The starting design was a 113-residue nanobody (VHH) modelled against a Virulence factor domain-containing protein from Alphaproteobacteria. It sat across the target's strands and an adjoining loop and helix, using all three complementarity-determining regions (CDRs) and part of its framework.

Target sequence: MAKLSVLYWRDIPTLVEGRDKDGVKKVELSKRFSELVDMIAMQKGLVGTDQYLQNWKRKRLPDSDFSASQSVHDLVQEFEERYEKIRNDALTSLE

Starting design: QVQLQESGGGLVQPGGSLRLSCAASGTGSGLYVQGWYRQAPGKERELVASIILGDRTFYAESVEGRFTISRDNVKNTLYLQMNSLKPEDTAMYYCRDYWTGSWGQGTQVTVSS

The predicted pose of the binder on its target:
């Protein structure tokens, strides 16, 4: 059984972590996600502020019956496939 | 749960240096987004330095060029190198980890001749 968590800035995922009896697996999403965070933070004047930092949050997901490695891999693929929707939703917050 | 423990504070003369450490315990995972804060007597706690994914760093204007934040993700330890210390840097220094939401208990830095 794997415990899964995702690091978000607002609603943008950036990193996935899985833990099971065998250890910890963590994978950063492709850098287009962090670039999206940077773009929005810069346009809202948040870069370098405490308010920018307060937007970083960990979200715990339901446990997985698969290994941490497999579960993290699958979740990363799912986020990568949904990048355009995530980007579009984040850009709506600029309006 | 994770516990954060700061160390490395102390009494130092103006112009001196100190290196603060913040060790995380009770977790098997690295730290991703972290900051150093300080609180002087009678003042509000303020952000001093932060480090995020990709080891990108940010500093308060009052410490830029004098302080350096860094970390060792293998040892789960956050550092603050403080050079050219001034009496205005006197404060209790706290680390914060945004992955867990945890704060340390603080380490005192006193800069006095």
């Amino acid at each position: 059984m794997a415990k899964l968590s995702v690091l978000y800035w607002r609603d943008i995922p950036t990193l996935v972590e899985g833990r099971d009896k065998d250890g910890v697996k963590k994978v950063e999403l492709s850098k287009r996600f962090s670039e999206l965070v940077d773009m929005i933070a810069m346009q809202k004047g948040l870069v370098g502020t405490d308010q920018y930092l307060q937007n970083w949050k960990r979200k715990r997901l339901p446990d997985s019956d698969f290994s941490a490695s497999q579960s993290v891999h699958d979740l990363v693929q799912e986020f990568e496939e949904r990048y355009e929707k995530i980007r579009n939703d984040a850009l709506t917050s600029l309006e | 749960q994770v516990q954060l423990q700061e160390s490395g504070g102390g009494l130092v003369q103006p112009g001196g240096s100190l290196r603060l450490s913040c060790a995380a315990s009770g977790t098997g995972s690295g730290l991703y987004v972290q900051g150093w804060y300080r609180q002087a007597p009678g003042k509000e706690r303020e952000l001093v330095a932060s480090i995020i994914l990709g080891d990108r760093t940010f500093y308060a204007e009052s410490v830029e060029g004098r302080f350096t934040i860094s970390r060792d993700n293998v040892k789960n330890t956050l550092y603050l190198q403080m050079n050219s210390l001034k009496p205005e840097d006197t404060a209790m220094y706290y680390c914060r980890d945004y992955w867990t939401g945890s704060w340390g208990q603080g380490t005192q830095v006193t800069v006095s001749s």

All structures and effects on binding described here were computational estimates, and none was tested experimentally. Residues were numbered sequentially along each chain, without an antibody numbering scheme.

On the strands, binder Tyr32, Leu53 and Trp99 gathered around target Leu7, binder Val33 lay against target Trp56, and binder Ser29 and Tyr32 hydrogen-bonded to target Glu17. Binder Tyr37, Leu47, Ser50, Ile52, Phe58 and Tyr98 covered the target's loop and helix from Val47 to Gln54. Binder Arg56 formed a salt bridge with target Asp38. Every substitution was made in the binder, and each mutant was built from and compared with the template, meaning the best design up to that point.

Val33Met lengthened a CDR1 side chain that had rested against target Trp56. Predicted binding was greatly reduced, and the mutant could not be placed on the target with confidence. A long, flexible methionine may have fitted poorly in a space suited to compact, branched valine.

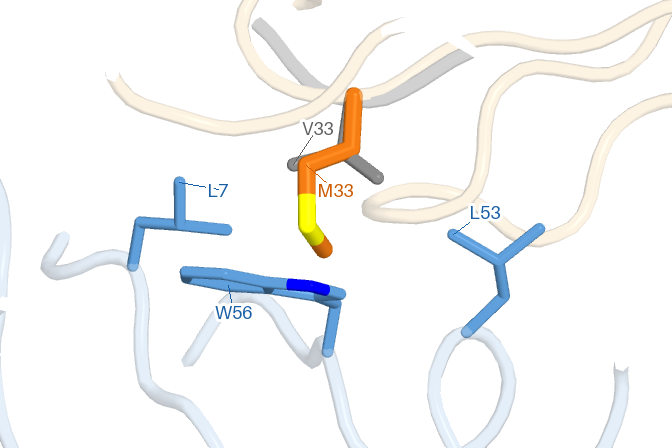
Val33Met laid onto the earlier design's pose near target Leu7, Leu53 and Trp56, with the old side chain in gray, the new one in orange and target residues in blue. Here and below, any dashes link polar atoms that lie close in one sampled model; the discussion ignores those that don't recur across predictions.

Tyr32Val replaced the CDR1 tyrosine that had touched target Leu7, Leu15 and Lys26 and hydrogen-bonded to target Glu17. This reduced predicted binding, and no reliable pose emerged. Valine, lacking both the ring and the hydroxyl, probably could not span a strand surface that mixed hydrophobic and charged groups.

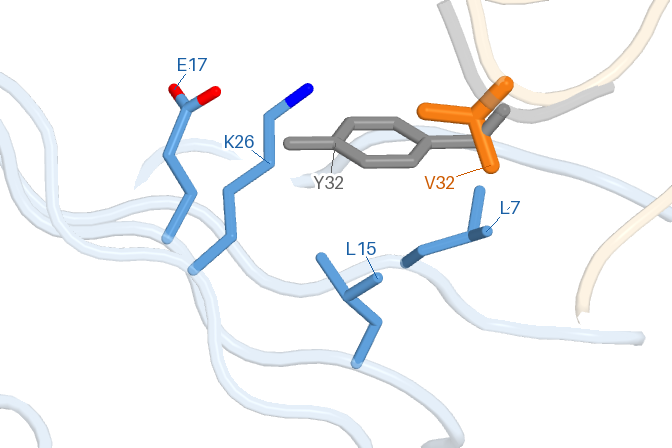
Tyr32Val with target Leu7, Leu15, Glu17 and Lys26.

In Arg56Tyr, a neutral aromatic residue took the place of the CDR2 arginine paired with target Asp38. The mutant showed a large reduction in predicted binding. Its position on the target was uncertain, but tyrosine could not have kept the salt bridge, suggesting that a positive charge opposite this acidic helix residue helped anchor the binder.

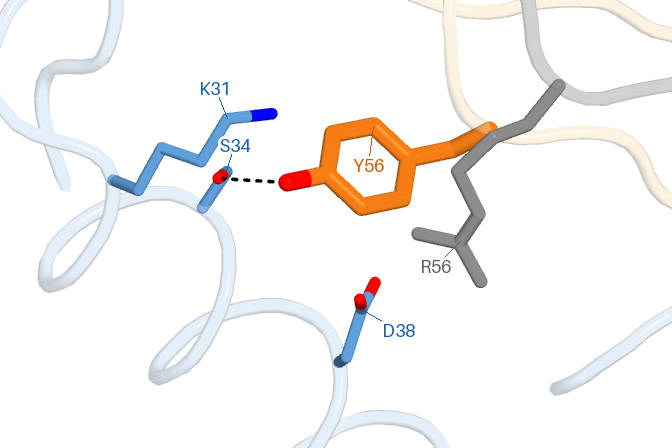
Arg56Tyr with target Lys31, Ser34 and Asp38.

Tyr32Phe/Phe58Asp removed the hydroxyl from the tyrosine bonded to target Glu17 and put an acid in place of the CDR2 ring lying on target Val47 and Gly48. Predicted binding was sharply reduced, with no dependable model of the complex. A lost hydrogen bond or a charge beside a nonpolar stretch of loop could each have been responsible, and the two effects were not separable.

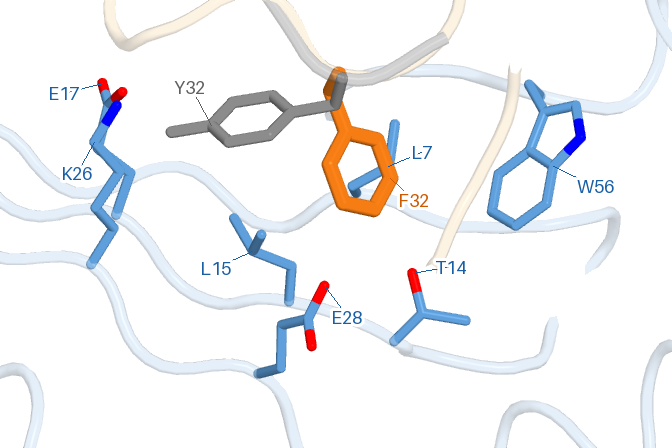
Tyr32Phe laid onto the earlier design's pose, with target residues including Leu7, Leu15, Glu17 and Lys26.

Tyr98Phe took the hydroxyl off a CDR3 ring that had contacted target Leu53 and Gln54. Predicted binding improved, and this mutant became the template. Phenylalanine kept both contacts, while binder Tyr37 gained a hydrogen bond to target Gln54. The ring apparently sufficed for packing, and a less polar one may have settled more easily against the helix.

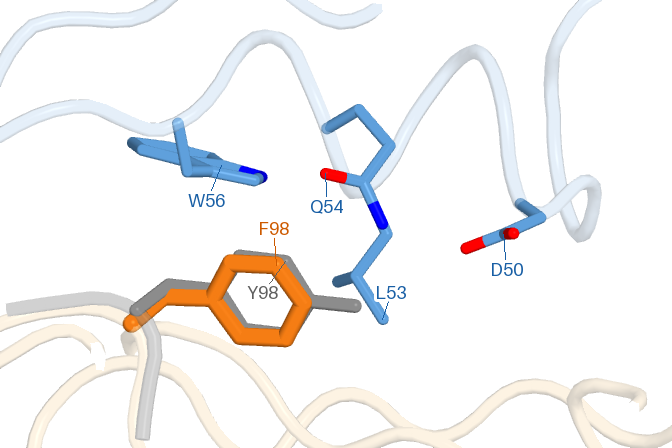
Tyr98Phe with target Asp50, Leu53, Gln54 and Trp56.

Ser50Glu introduced a longer, acidic side chain at a CDR2 position that had touched target Leu53. A large reduction in predicted binding followed, and the mutant had no trustworthy pose. With the neighbouring residues of this template, glutamate may have lacked room to bring its charged end to a polar partner.

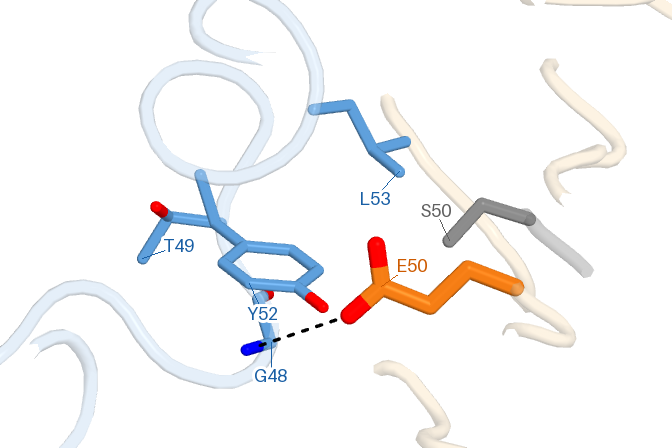
Ser50Glu with target Gly48, Thr49, Tyr52 and Leu53.

Ser50Glu/Gly54Arg combined the same substitution beside target Leu53 with replacement of a CDR2 glycine that had only grazed target Glu28. Predicted binding was again greatly reduced. Although arginine could in principle have paired with that target glutamate, no reliable complex was obtained, and the added positive charge did not compensate for Ser50Glu.

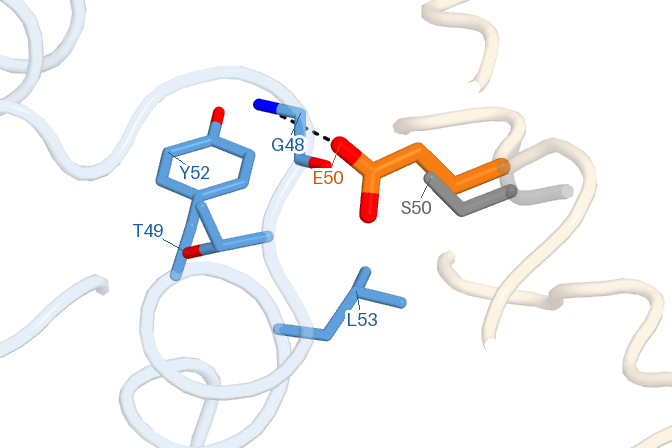
Ser50Glu in the Ser50Glu/Gly54Arg mutant, with target Gly48, Thr49, Tyr52 and Leu53.

Arg96Leu exchanged a CDR3 arginine, hydrogen-bonded to target Gln54, for a hydrophobic residue. It reduced predicted binding markedly. Leucine made no persistent contact with the target. The missing hydrogen bond need not have explained so large an effect, since arginine may also have supported the shape of CDR3 or the local charge balance.

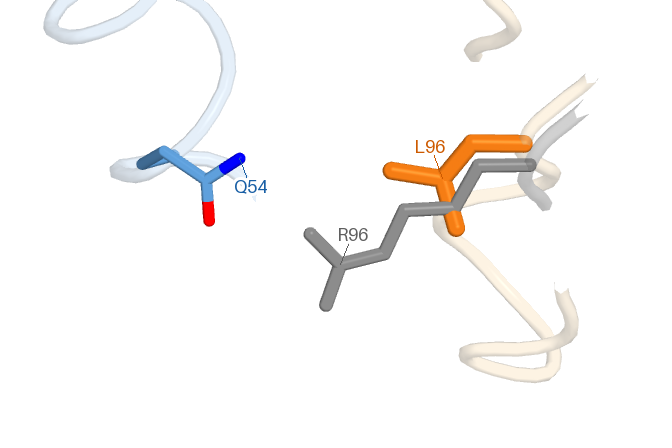
Arg96Leu with target Gln54.

Gly30Ser/Ser50Glu altered a CDR1 glycine in marginal contact with target Lys26, together with the serine next to target Leu53. Predicted binding fell far below that of the template, and the binder's placement was uncertain. Because Ser50Glu alone had behaved similarly, little could be inferred about Gly30Ser.

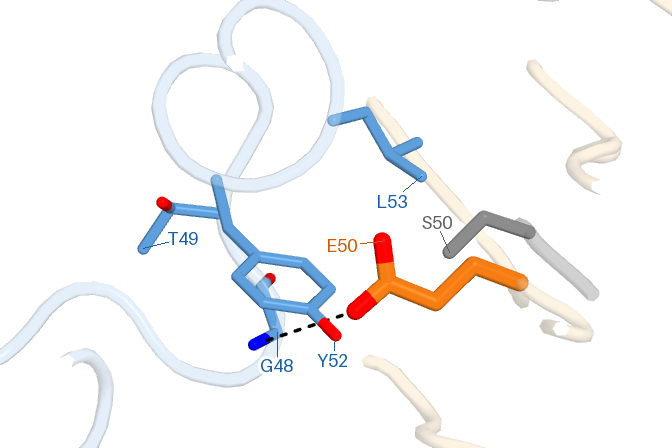
Ser50Glu in the Gly30Ser/Ser50Glu mutant, with target Gly48, Thr49, Tyr52 and Leu53.

Ser29His/Phe58Leu changed the CDR1 serine bonded to target Glu17 and the ring covering target Val47 and Gly48. The pair greatly reduced predicted binding and left no convincing pose. Histidine may have been too bulky, or leucine a poor substitute for a flat ring. Both mutants lacking binder Phe58 fared badly, but each carried a second substitution.

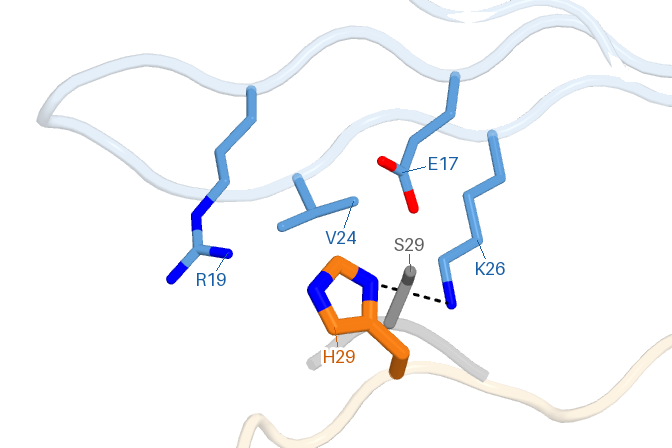
Ser29His with target Glu17, Arg19, Val24 and Lys26.

Gly30Ser, on its own, added a small polar side chain where glycine had brushed target Lys26. Predicted binding was reduced. The serine made only a glancing contact with target Glu17, and binder Tyr37 lost its hydrogen bond to target Gln54. Glycine may have permitted a CDR1 backbone shape less accessible to serine.

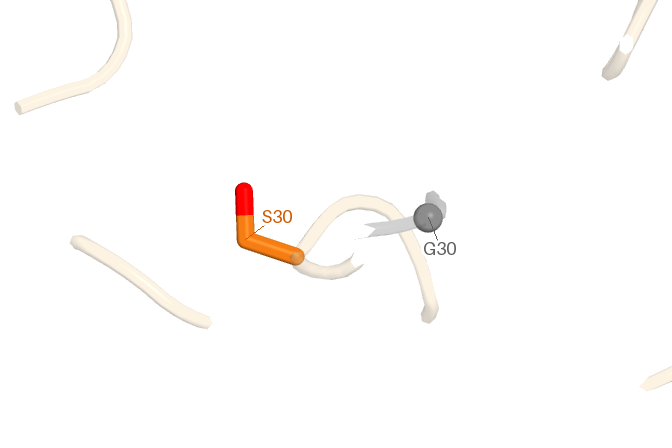
Gly30Ser, with the old binder laid onto the new pose and no target residue close enough to be drawn.

Gly30Ser/Gly54Arg replaced two glycines at the fringe of the interface, near target Lys26 and Glu28 respectively. Here the reduction in predicted binding was large. Neither new residue engaged the target steadily, and binder Tyr37, Leu47 and Leu53 lost their respective interactions with target Gln54, Asp50 and Trp56. As the effect exceeded that of Gly30Ser alone, the arginine probably added a penalty, perhaps by distorting CDR2.

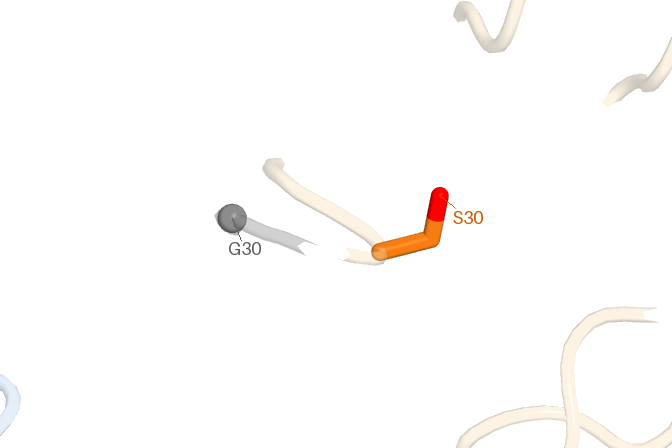
Gly30Ser in the Gly30Ser/Gly54Arg mutant, with the old binder laid onto the new pose and no target residue near enough to show.

Thr100Asp placed a negative charge at a CDR3 position that had no lasting contact with the target. Predicted binding was essentially unchanged, and the template was retained. Aspartate likewise stayed out of the interface. The hydrogen bonds from binder Tyr37 and Arg96 to target Gln54 both disappeared, suggesting that neither contributed much.

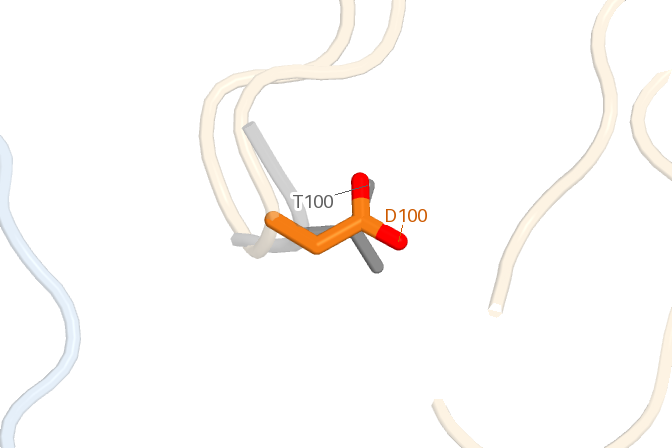
Thr100Asp, with no target residue close enough to be drawn.

Val33Pro put a rigid ring in place of the valine that, in this template, touched target Leu53 and Trp56. The substitution reduced predicted binding. Proline contacted target Leu7 and Trp56, binder Leu31 reached target Leu15, and binder Tyr32 gained a hydrogen bond to target Lys26. However, binder Leu53 parted from target Leu7, and binder Tyr37 and Phe98 lost their interactions with target Gln54. Proline's backbone constraint may have shifted CDR1 at the expense of packing elsewhere.

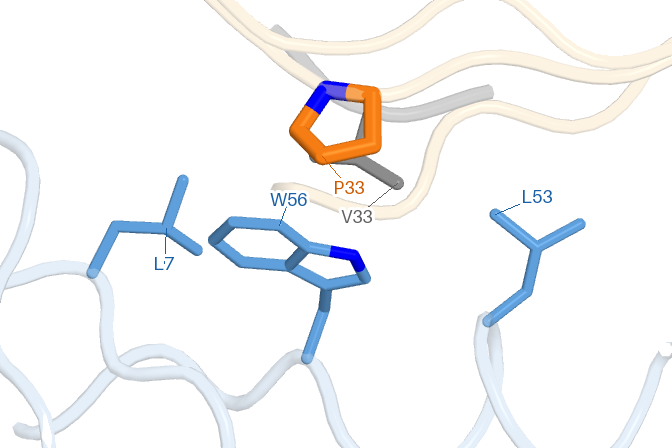
Val33Pro with target Leu7, Leu53 and Trp56.

Ser50Glu/Thr100Asp introduced two acids, one replacing the serine against target Leu53 and the other a threonine outside the interface. Predicted binding was strongly reduced, and the complex could not be modelled with confidence. Given the behaviour of the two single mutants, Ser50Glu was the likely cause.

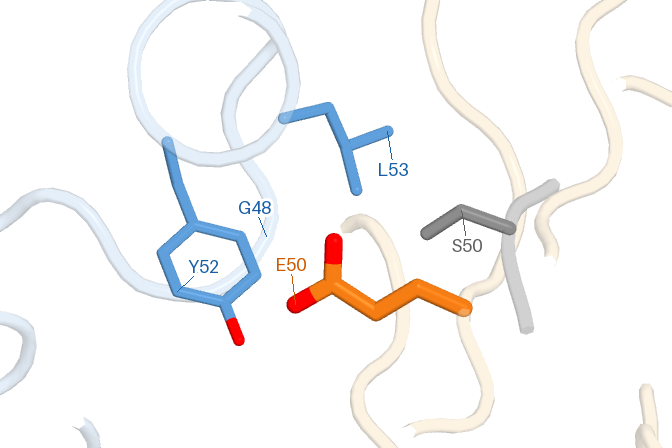
Ser50Glu in the Ser50Glu/Thr100Asp mutant, with target Gly48, Tyr52 and Leu53.

Ser50Glu/Ile52Val changed the serine beside target Leu53 and shortened the nearby CDR2 isoleucine, which had lain against target Tyr52 and Trp56. Predicted binding was improved, and both substitutions joined Tyr98Phe in the template. Binder Glu50 hydrogen-bonded to the backbone of target Gly48 and Thr49 and packed against target Gly48, Tyr52 and Leu53, while valine kept both aromatic contacts. Binder Tyr37 gained contact with target Leu53, as did binder Leu47 with target Gly48 and Thr49. The hydrogen bonds to target Gln54 were lost, along with the contact between binder Phe58 and target Gly48.

Every mutant combining Glu50 with Ile52 had fared poorly, so trimming the isoleucine plausibly gave glutamate room to reach the target loop, where backbone amides could satisfy its carboxylate. Ile52Val was not examined alone, and its independent contribution remained unknown.

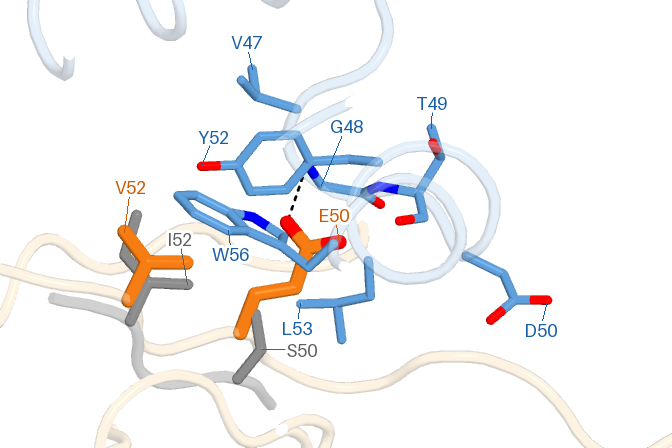
Ser50Glu/Ile52Val with target residues including Gly48, Thr49, Tyr52, Leu53 and Trp56.

Gln34Met replaced a polar CDR1 residue that had made only faint contact with target Leu53. The mutant showed improved predicted binding and was carried forward as the template. Methionine touched that leucine just as lightly, so the contacts did not explain the gain. Better packing within the nanobody was one possibility.

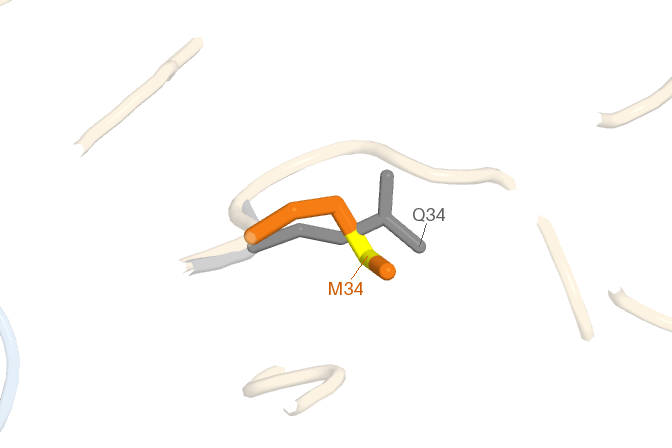
Gln34Met, with no target residue near enough to show.

Val33Pro was made again in the updated template, where the valine rested on target Trp56. Predicted binding was greatly reduced. Proline once more touched target Leu7 and Trp56, but binder Leu53 and Trp99 both lost contact with target Leu15. In both backgrounds, therefore, proline seemed to disturb the packing of the other CDRs.

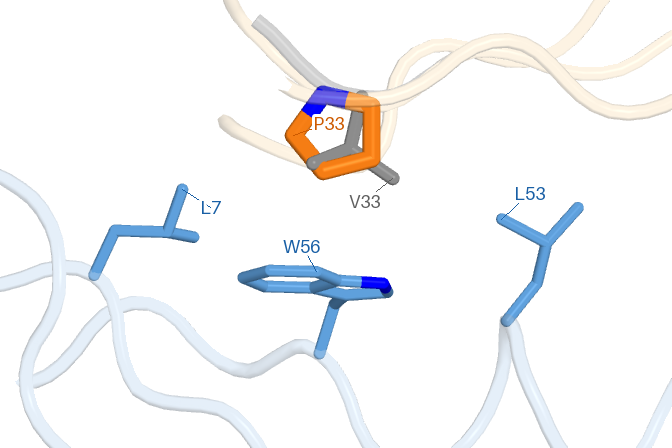
Val33Pro in the updated template, with target Leu7, Leu53 and Trp56.

The best design overall was Gln34Met/Ser50Glu/Ile52Val/Tyr98Phe. Its predicted binding was greatly improved over that of the starting design, and its interface was modelled with confidence.

Final design: QVQLQESGGGLVQPGGSLRLSCAASGTGSGLYVMGWYRQAPGKERELVAEIVLGDRTFYAESVEGRFTISRDNVKNTLYLQMNSLKPEDTAMYYCRDFWTGSWGQGTQVTVSS

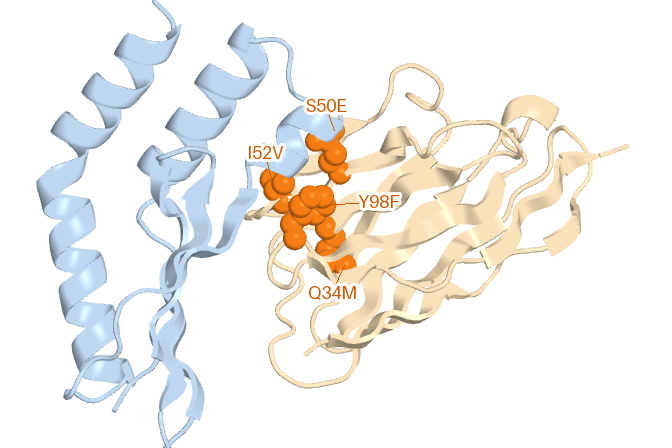
The whole final complex, with the target in pale blue, the binder in pale orange and the side chains that differ from the start as orange spheres.

On the target's strands, the predictions favored broad hydrophobic cover of Leu7, Leu15 and Trp56, supplied by binder Tyr32, Val33, Leu53 and Trp99. Binder position 32 was best served by a ring that could also hydrogen-bond to target Glu17, and position 33 by compact valine. Binder Leu53 and Trp99 were never varied, so their importance was inferred from contacts alone, as was that of framework Tyr37 and Leu47 around target Asp50 and Leu53.

Along the target's loop and helices, the predictions favored binder Glu50 bonding to the backbone of target Gly48 and Thr49, provided that the smaller Val52 accompanied it. They also favored binder Phe98 against target Leu53 and Gln54, a positive Arg56 opposite target Asp38, and methionine at binder position 34. Support for keeping aromatic Phe58, which finally lay on target Met42, Val47 and Tyr52, was less direct. The binder changes to avoid, according to the models, were Glu50 beside Ile52, methionine or proline at 33, valine at 32, tyrosine for Arg56, leucine for Arg96, and added side chains at Gly30 and probably Gly54.